Student: The target is a pyridoxamine 5'-phosphate oxidase family protein from Candidatus Saccharibacteria.

Target sequence: MNNFNSVRVGCLATTNADGSPRATPLHFALTDTQLVWLSSETAVHSQNISRDPRVSFTMWKSPTIALRIDGTARVASGDEARALTRAFREKLGNSPKLPGAFVYAVDRVK

Starting minibinder: SRAVREARRKLQAVMAQVNGPPKSAAEYEALQDELFALLVTATALIVQFAGDPKILAELDKMVDDMVFHHSYADYLEGEAIKNS

This is the structural model for those sequences.
Amino acid sequence: MNNFNSVRVGCLATTNADGSPRATPLHFALTDTQLVWLSSETAVHSQNISRDPRVSFTMWKSPTIALRIDGTARVASGDEARALTRAFREKLGNSPKLPGAFVYAVDRVK
Amino acid sequence: SRAVREARRKLQAVMAQVNGPPKSAAEYEALQDELFALLVTATALIVQFAGDPKILAELDKMVDDMVFHHSYADYLEGEAIKNS
Repeated sequence: MNNFNSVRVGCLATTNADGSPRATPLHFALTDTQLVWLSSETAVHSQNISRDPRVSFTMWKSPTIALRIDGTARVASGDEARALTRAFREKLGNSPKLPGAFVYAVDRVK
Repeated sequence: SRAVREARRKLQAVMAQVNGPPKSAAEYEALQDELFALLVTATALIVQFAGDPKILAELDKMVDDMVFHHSYADYLEGEAIKNS
């Protein structure tokens, strides 16, 4: 059974203003239904998402065991943001805060 | 090991630059490139030292620092673009 609970780093693909791709390594968490990360709203990859929310996220355990999640990224708010932040911190512990950090989520498509 | 110490030294130098005085967007992008190169180096070292739990724990912590500072440099790049 392939699970990625122990995998902490993956790669986010976003689209730059000129249409070119950008790949960003990020710490992430998975819930049953969502891919989650915390990033500053002014980071370049966050500005890319604000312009075009379509993303792809790749993680892997080995050369033959990998997962790609495609979808639209959105900023979570309210009770959802609190729950997703908790899931992130449970997996990754407390990390230094990024200024203006938001909780980003992609709803998982099976 | 000498390779792990060198990687740590390089990481500490890049982190000092990211955390140092304000830089241009292009400079923060270059620091992100250096952090990506260190991630590649760390991956190779993790394979090389797979049988040494103490070295693996150190490398794991270094990878976490690399990813965080990449994110922070990405934020700083974004700020520099907005302020240019």

Tutor: Every structure and binding effect we discuss is a computational prediction, not a measurement.

Student: True or false: mutating the binder's glycine 78 to lysine weakens predicted binding.

Tutor: True, by a wide margin, so the starting design remains the parent. Gly78, in the binder's third helix, just grazes the target's Thr42, Val44 and Gln47. With lysine, no reliable bound arrangement emerges. Glycine lets a helix lie very close to another surface, and there is probably no room here for a long side chain.

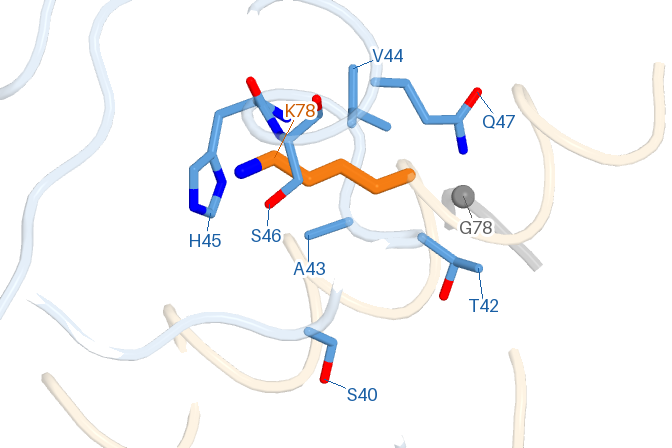
Glycine 78 to lysine, overlaid on the parent's pose near target Thr42, Val44 and Gln47, with the old residue gray, the new one orange and the target's residues blue. Here and below, any dashes link polar atoms that lie close in one sampled model; the discussion ignores those that don't recur across predictions.

Student: Is predicted binding lower or higher after aspartate 60 to tryptophan?

Tutor: Neither; it is essentially the same, and the parent stays. Asp60, in helix 3, forms a salt bridge with the target's Arg8, while tryptophan finds no lasting contact. That bridge seems dispensable, perhaps because the binder's Asp64 pairs with the same arginine.

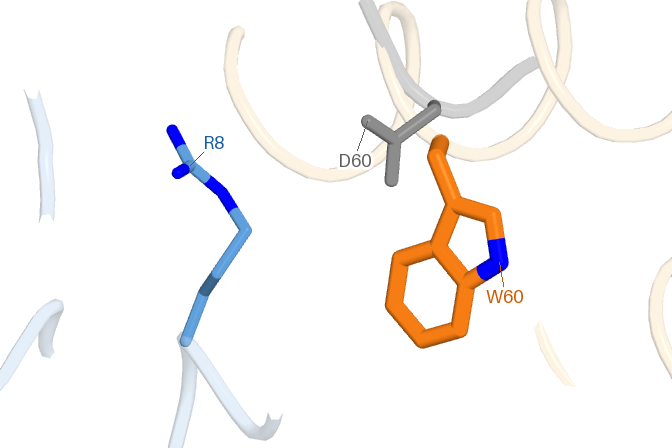
Aspartate 60 to tryptophan, beside target Arg8.

Student: Does phenylalanine 36 to isoleucine, together with serine 71 to phenylalanine, weaken binding?

Tutor: Yes, the predicted loss is large, and both are discarded. Phe36, in helix 2, rests against the target's Pro25. Ser71, in helix 3, lightly brushes the target's Pro25, Leu26 and Leu98. The candidate cannot be placed on the target with confidence. A rigid ring may crowd the space around serine, or isoleucine may fit poorly, but this pair cannot tell us which.

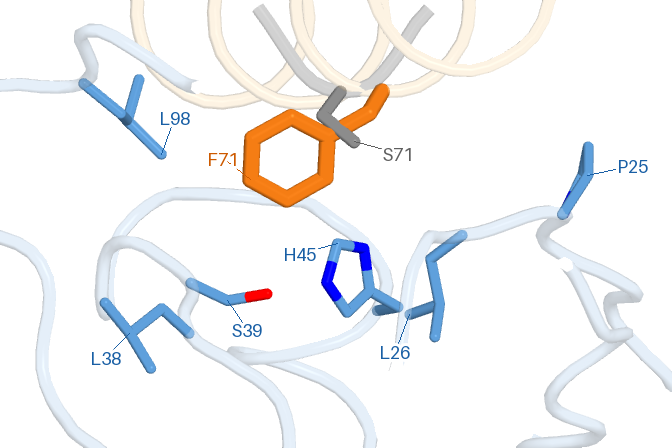
Serine 71 to phenylalanine, among target Pro25, Leu26, Leu38, Ser39 and Leu98.

Student: Quick question: does tyrosine 75 to leucine, with glutamate 79 to aspartate, make the binder bind better?

Tutor: No, it is predicted to bind far worse, so the parent stands. Both sit in helix 3, where Tyr75 lies against the target's Ser40 and Pro99, and Glu79 touches and hydrogen-bonds to its Thr42. The candidate has no convincing docked structure. Leucine lacks the broad aromatic face and aspartate has a shorter reach, so either or both could be responsible.

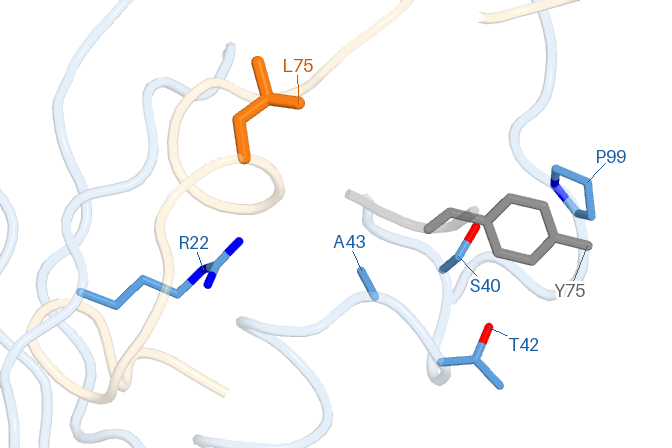
Tyrosine 75 to leucine, overlaid on the parent's pose near target Ser40, Thr42, Ala43 and Pro99.

Student: Can the glutamate 77 to asparagine candidate out-bind the parent?

Tutor: No, it falls far short in the prediction and is dropped. Glu77, in helix 3, forms a salt bridge with the target's Arg22 and leans on its Val44. With asparagine, the binder's placement becomes uncertain. Asparagine is neutral, shorter and less inclined to form a helix, so charge, reach and helical shape may all matter.

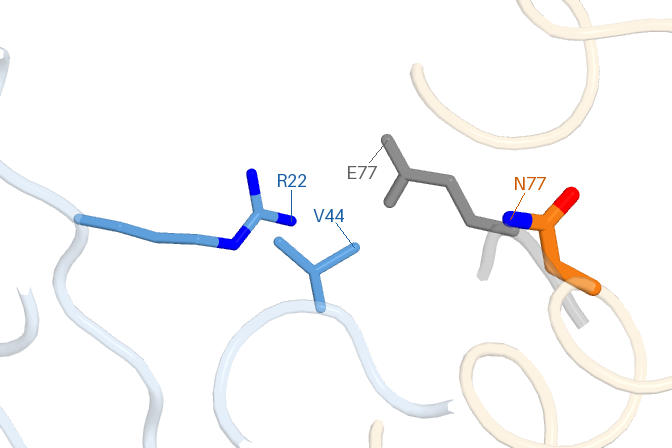
Glutamate 77 to asparagine, with target Arg22 and Val44.

Student: Determine whether glutamine 32 to aspartate, plus phenylalanine 36 to threonine, retains, exceeds or falls short of the parent's binding.

Tutor: It retains the predicted binding, and the parent is unchanged. In helix 2, Gln32's hydrogen bond to the target's Arg22 becomes a salt bridge from Asp32, while Thr36 gives up the phenylalanine's contact with the target's Pro25. The backbone of binder Gly78 also gains a hydrogen bond to target Gln47. Gains and losses may cancel, or each may be minor. Since Phe36 can be replaced here, suspicion for the earlier paired loss shifts toward phenylalanine at 71, without proving it.

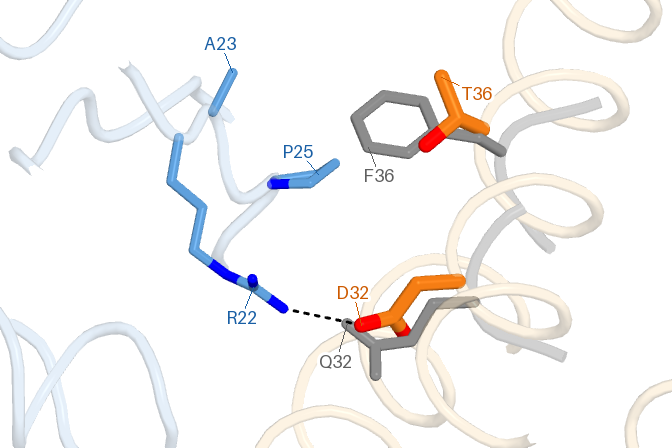
Glutamine 32 to aspartate and phenylalanine 36 to threonine, near target Arg22, Ala23 and Pro25.

Student: True or false: serine 71 to glutamine makes this a weaker binder.

Tutor: False, it is predicted to be stronger, and it becomes the parent. Where serine hardly reaches the target, Gln71 nestles against the target's Leu26 and Leu98 and hydrogen-bonds to its Ser39 and the backbone of its Leu38. The site apparently suits a flexible side chain with a greasy stem and a polar tip. Phenylalanine could supply neither hydrogen bond.

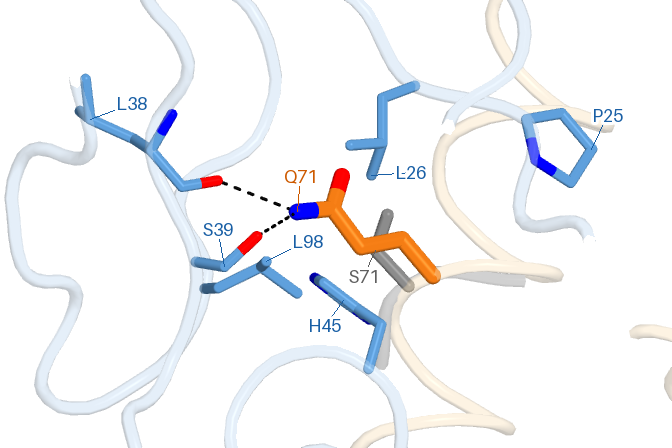
Serine 71 to glutamine, among target Leu26, Leu38, Ser39 and Leu98.

Student: Is binding lower or higher after valine 67 to tryptophan?

Tutor: Much lower, by prediction, so valine stays. Val67, in helix 3, fits against the target's Val9, Pro25, Leu26 and His27. Tryptophan leaves no trustworthy model of the complex. Both are hydrophobic, but a spot that valine already fills probably cannot take a double ring.

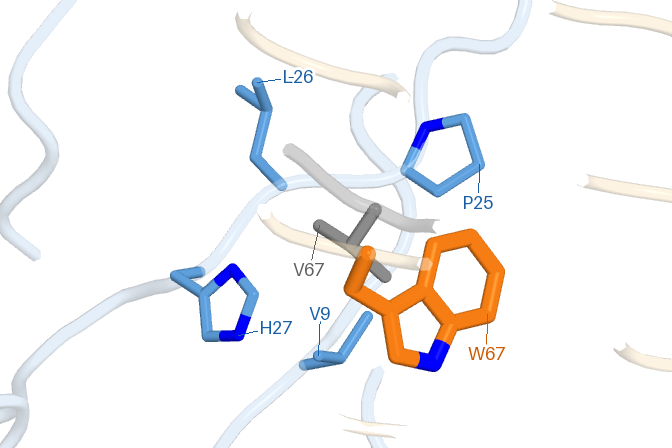
Valine 67 to tryptophan, facing target Val9, Pro25, Leu26 and His27.

Student: Does phenylalanine 68 to tyrosine weaken binding?

Tutor: No, predicted binding looks unaffected, and the parent keeps phenylalanine. Either ring, projecting from helix 3, lies against Pro96 and Leu98 in a target loop. Tyrosine adds a hydrogen bond to the backbone of the target's Lys97, with no evident benefit. An exposed hydrogen bond often just replaces one made with water.

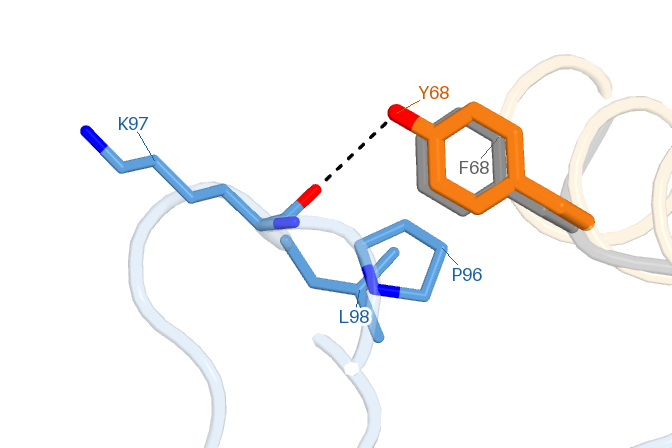
Phenylalanine 68 to tyrosine, alongside target Pro96, Lys97 and Leu98.

Student: Does threonine 43 to aspartate, with lysine 82 to arginine, make it bind better?

Tutor: Yes, predicted binding goes up, and both mutations enter the parent. Binder position 43, in helix 2, has no persistent target contact before or after. At the end of helix 3, Arg82 rests on the target's Thr42, as lysine does. Meanwhile, the bridge from binder Asp60 to target Arg8 disappears, another sign that it is optional. The contacts don't explain the gain, and neither mutation can take sole credit.

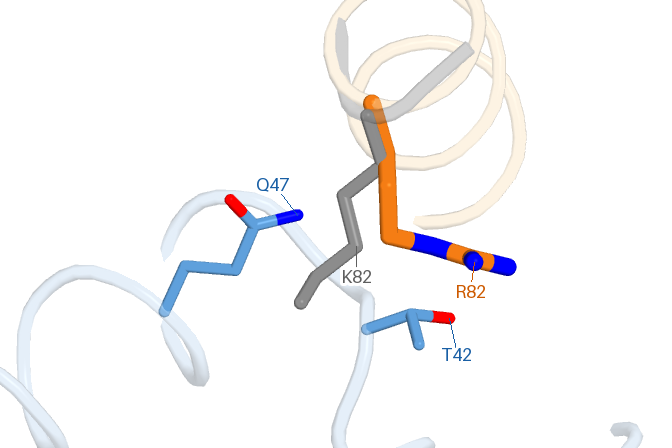
Lysine 82 to arginine, near target Thr42 and Gln47.

Student: Can valine 63 to glutamine out-bind this parent?

Tutor: No, its predicted binding falls short, and we keep valine. Val63, in helix 3, only skims the target's Val9, and glutamine has no stable target contact. Elsewhere, binder Tyr72 gains contact with target Pro99, yet the candidate still does worse. A small nonpolar side chain may suit this edge of the hydrophobic patch, or help the binder's own packing.

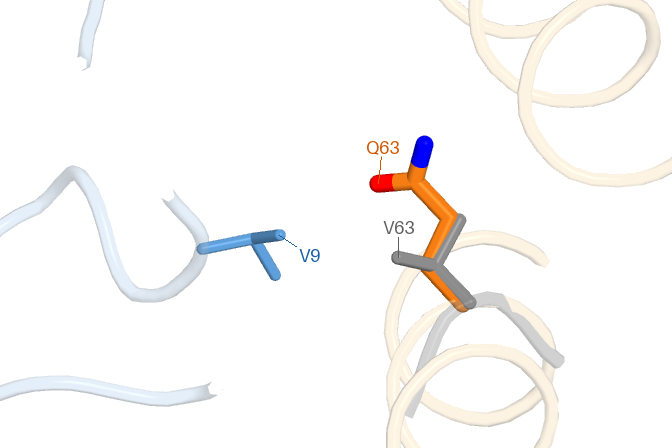
Valine 63 to glutamine, next to target Val9.

Student: Does glutamate 29 to lysine retain, exceed or fall short of the parent's binding?

Tutor: It exceeds it in the prediction and is carried forward as the parent. Position 29, in helix 2, makes no sustained target contact with either side chain. Binder Tyr72 picks up target Pro99, but that also happens in the weaker Gln63 candidate, so it is a poor explanation. Reversing the charge might act indirectly; the cause is unclear.

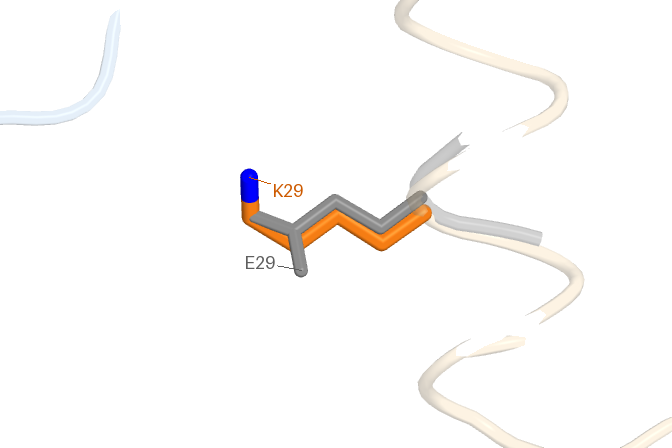
Glutamate 29 to lysine, with no target residue close enough to be drawn.

Student: True or false: aspartate 64 to glutamate weakens binding.

Tutor: True, predicted binding drops sharply, so aspartate stays. Asp64, in helix 3, forms a salt bridge with the target's Arg8 and both touches and hydrogen-bonds to its His27. Glutamate keeps the bridge and lies against both residues, but loses the hydrogen bond. Binder Tyr75 also loses contact with target Ala43. The charge is identical, which suggests that one extra methylene spoils a precise fit.

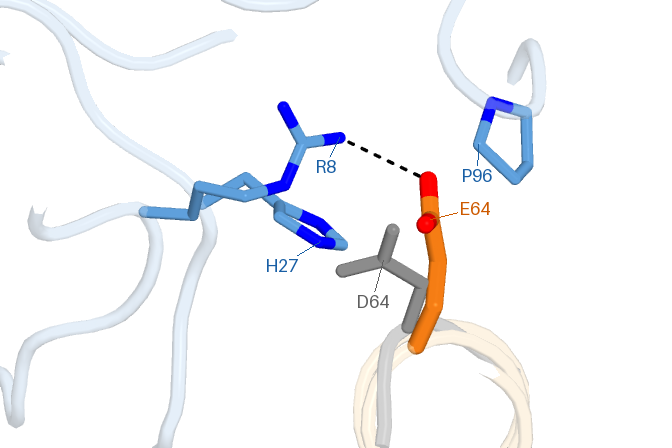
Aspartate 64 to glutamate, with target Arg8, His27 and Pro96.

Student: Is binding lower or higher after alanine 7 to leucine?

Tutor: Neither; the prediction is much the same, and the parent stays. Position 7 lies in helix 1, away from the target, so the larger hydrophobic side chain has nothing there to engage.

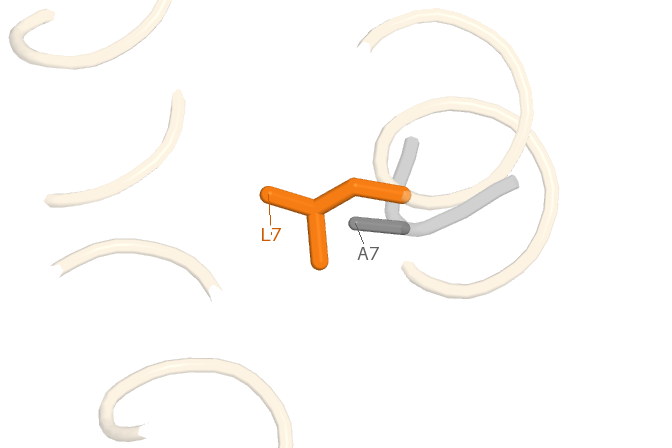
Alanine 7 to leucine, with no target residue near enough to show.

Student: Does arginine 2 to lysine weaken binding?

Tutor: No, computed binding appears unchanged, and we keep arginine. The swap preserves a positive charge at the start of helix 1, where neither side chain holds on to the target.

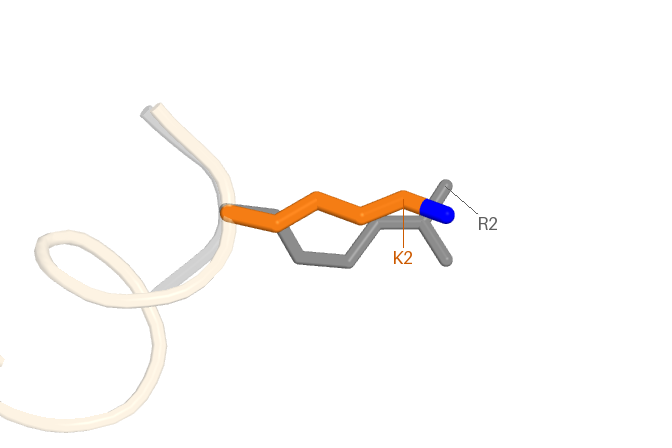
Arginine 2 to lysine, with no target residue in drawing range.

Student: Does phenylalanine 68 to tyrosine, now paired with glutamate 79 to histidine, make it bind better?

Tutor: No, it is predicted to bind worse, and neither is kept. Tyr68 loses the phenylalanine's packing on the target's Pro96 and Leu98 and merely brushes its His27. His79 loses the glutamate's hydrogen bond to the target's Thr42, keeping only a faint touch. Binder Gln71 and Tyr72 both leave target Leu98, and Tyr72 also leaves target Pro99. New contacts, binder Phe36 with target Pro25 and binder Tyr75 with target Thr42, apparently don't compensate. Tyrosine alone is neutral in an earlier parent, which points toward histidine or the combination, though histidine is never tried alone.

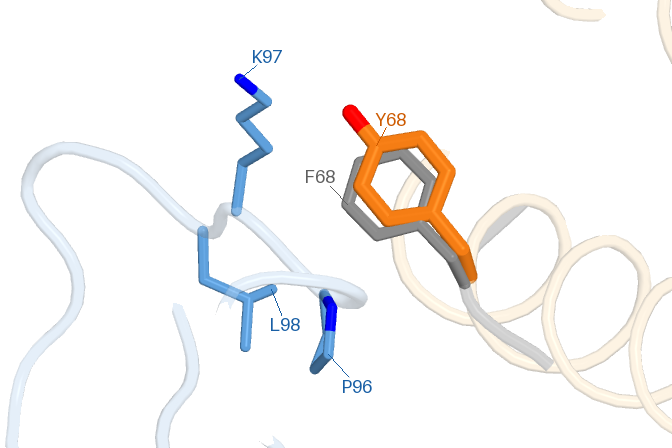
Phenylalanine 68 to tyrosine, shown with target Pro96, Lys97 and Leu98.

Student: Can alanine 3 to aspartate, with methionine 66 to isoleucine, out-bind the parent?

Tutor: No, it ties in the prediction, so the parent remains. Neither position 3, in helix 1, nor position 66, in helix 3, keeps up a target contact before or after. Even on the helix that carries the interface, then, a position can tolerate change.

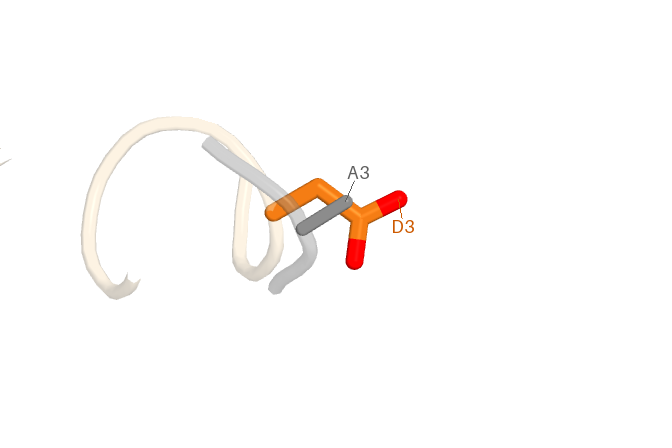
Alanine 3 to aspartate, with no target residue close enough to appear.

Student: Which design is best overall?

Tutor: The current parent, carrying glutamate 29 to lysine, threonine 43 to aspartate, serine 71 to glutamine and lysine 82 to arginine. Its predicted binding is far better than the starting design's, and its interface is modelled with confidence.

Final sequence: SRAVREARRKLQAVMAQVNGPPKSAAEYKALQDELFALLVTADALIVQFAGDPKILAELDKMVDDMVFHHQYADYLEGEAIRNS

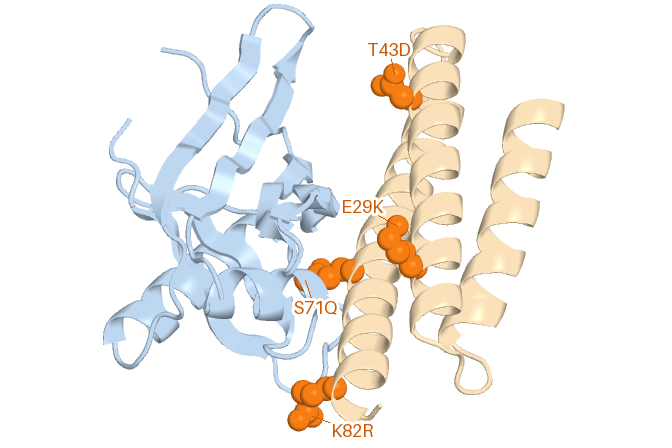
The final complex, with the target pale blue, the binder pale orange and the side chains that differ from the start as orange spheres.

Student: So what does this target want from a binder?

Tutor: The predictions favor an interface carried by helix 3, with support from helix 2. On the polar side, they favor a short acid at binder position 64 for the target's Arg8 and His27, and glutamate at 77 for its Arg22. Binder Asp74 also engages target Arg22, Val44 and His45, though it is never varied. Glutamine at 71 gives the most readily explained gain, combining contact with the target's Leu26 and Leu98 with hydrogen bonds to its strand at Leu38 and Ser39.

For packing, they favor compact nonpolar side chains at binder positions 63 and 67, near target Val9. The binder's aromatic rings at 68, 72 and 75 cover the target's loop from Pro96 to Pro99, and its Glu79 and Arg82 meet target Thr42. Evidence at 75, 79 and 82 comes only from paired mutations, and 72 is untested. Lys29 and Asp43 are worth keeping, although their roles are unexplained.

The predictions argue against bulk at 67 or 78, lengthening the acid at 64, trading the acid at 77 for a short neutral side chain, putting glutamine at 63 and, less certainly, a rigid ring at 71. Here they favor side chains that match the available space as well as the chemistry.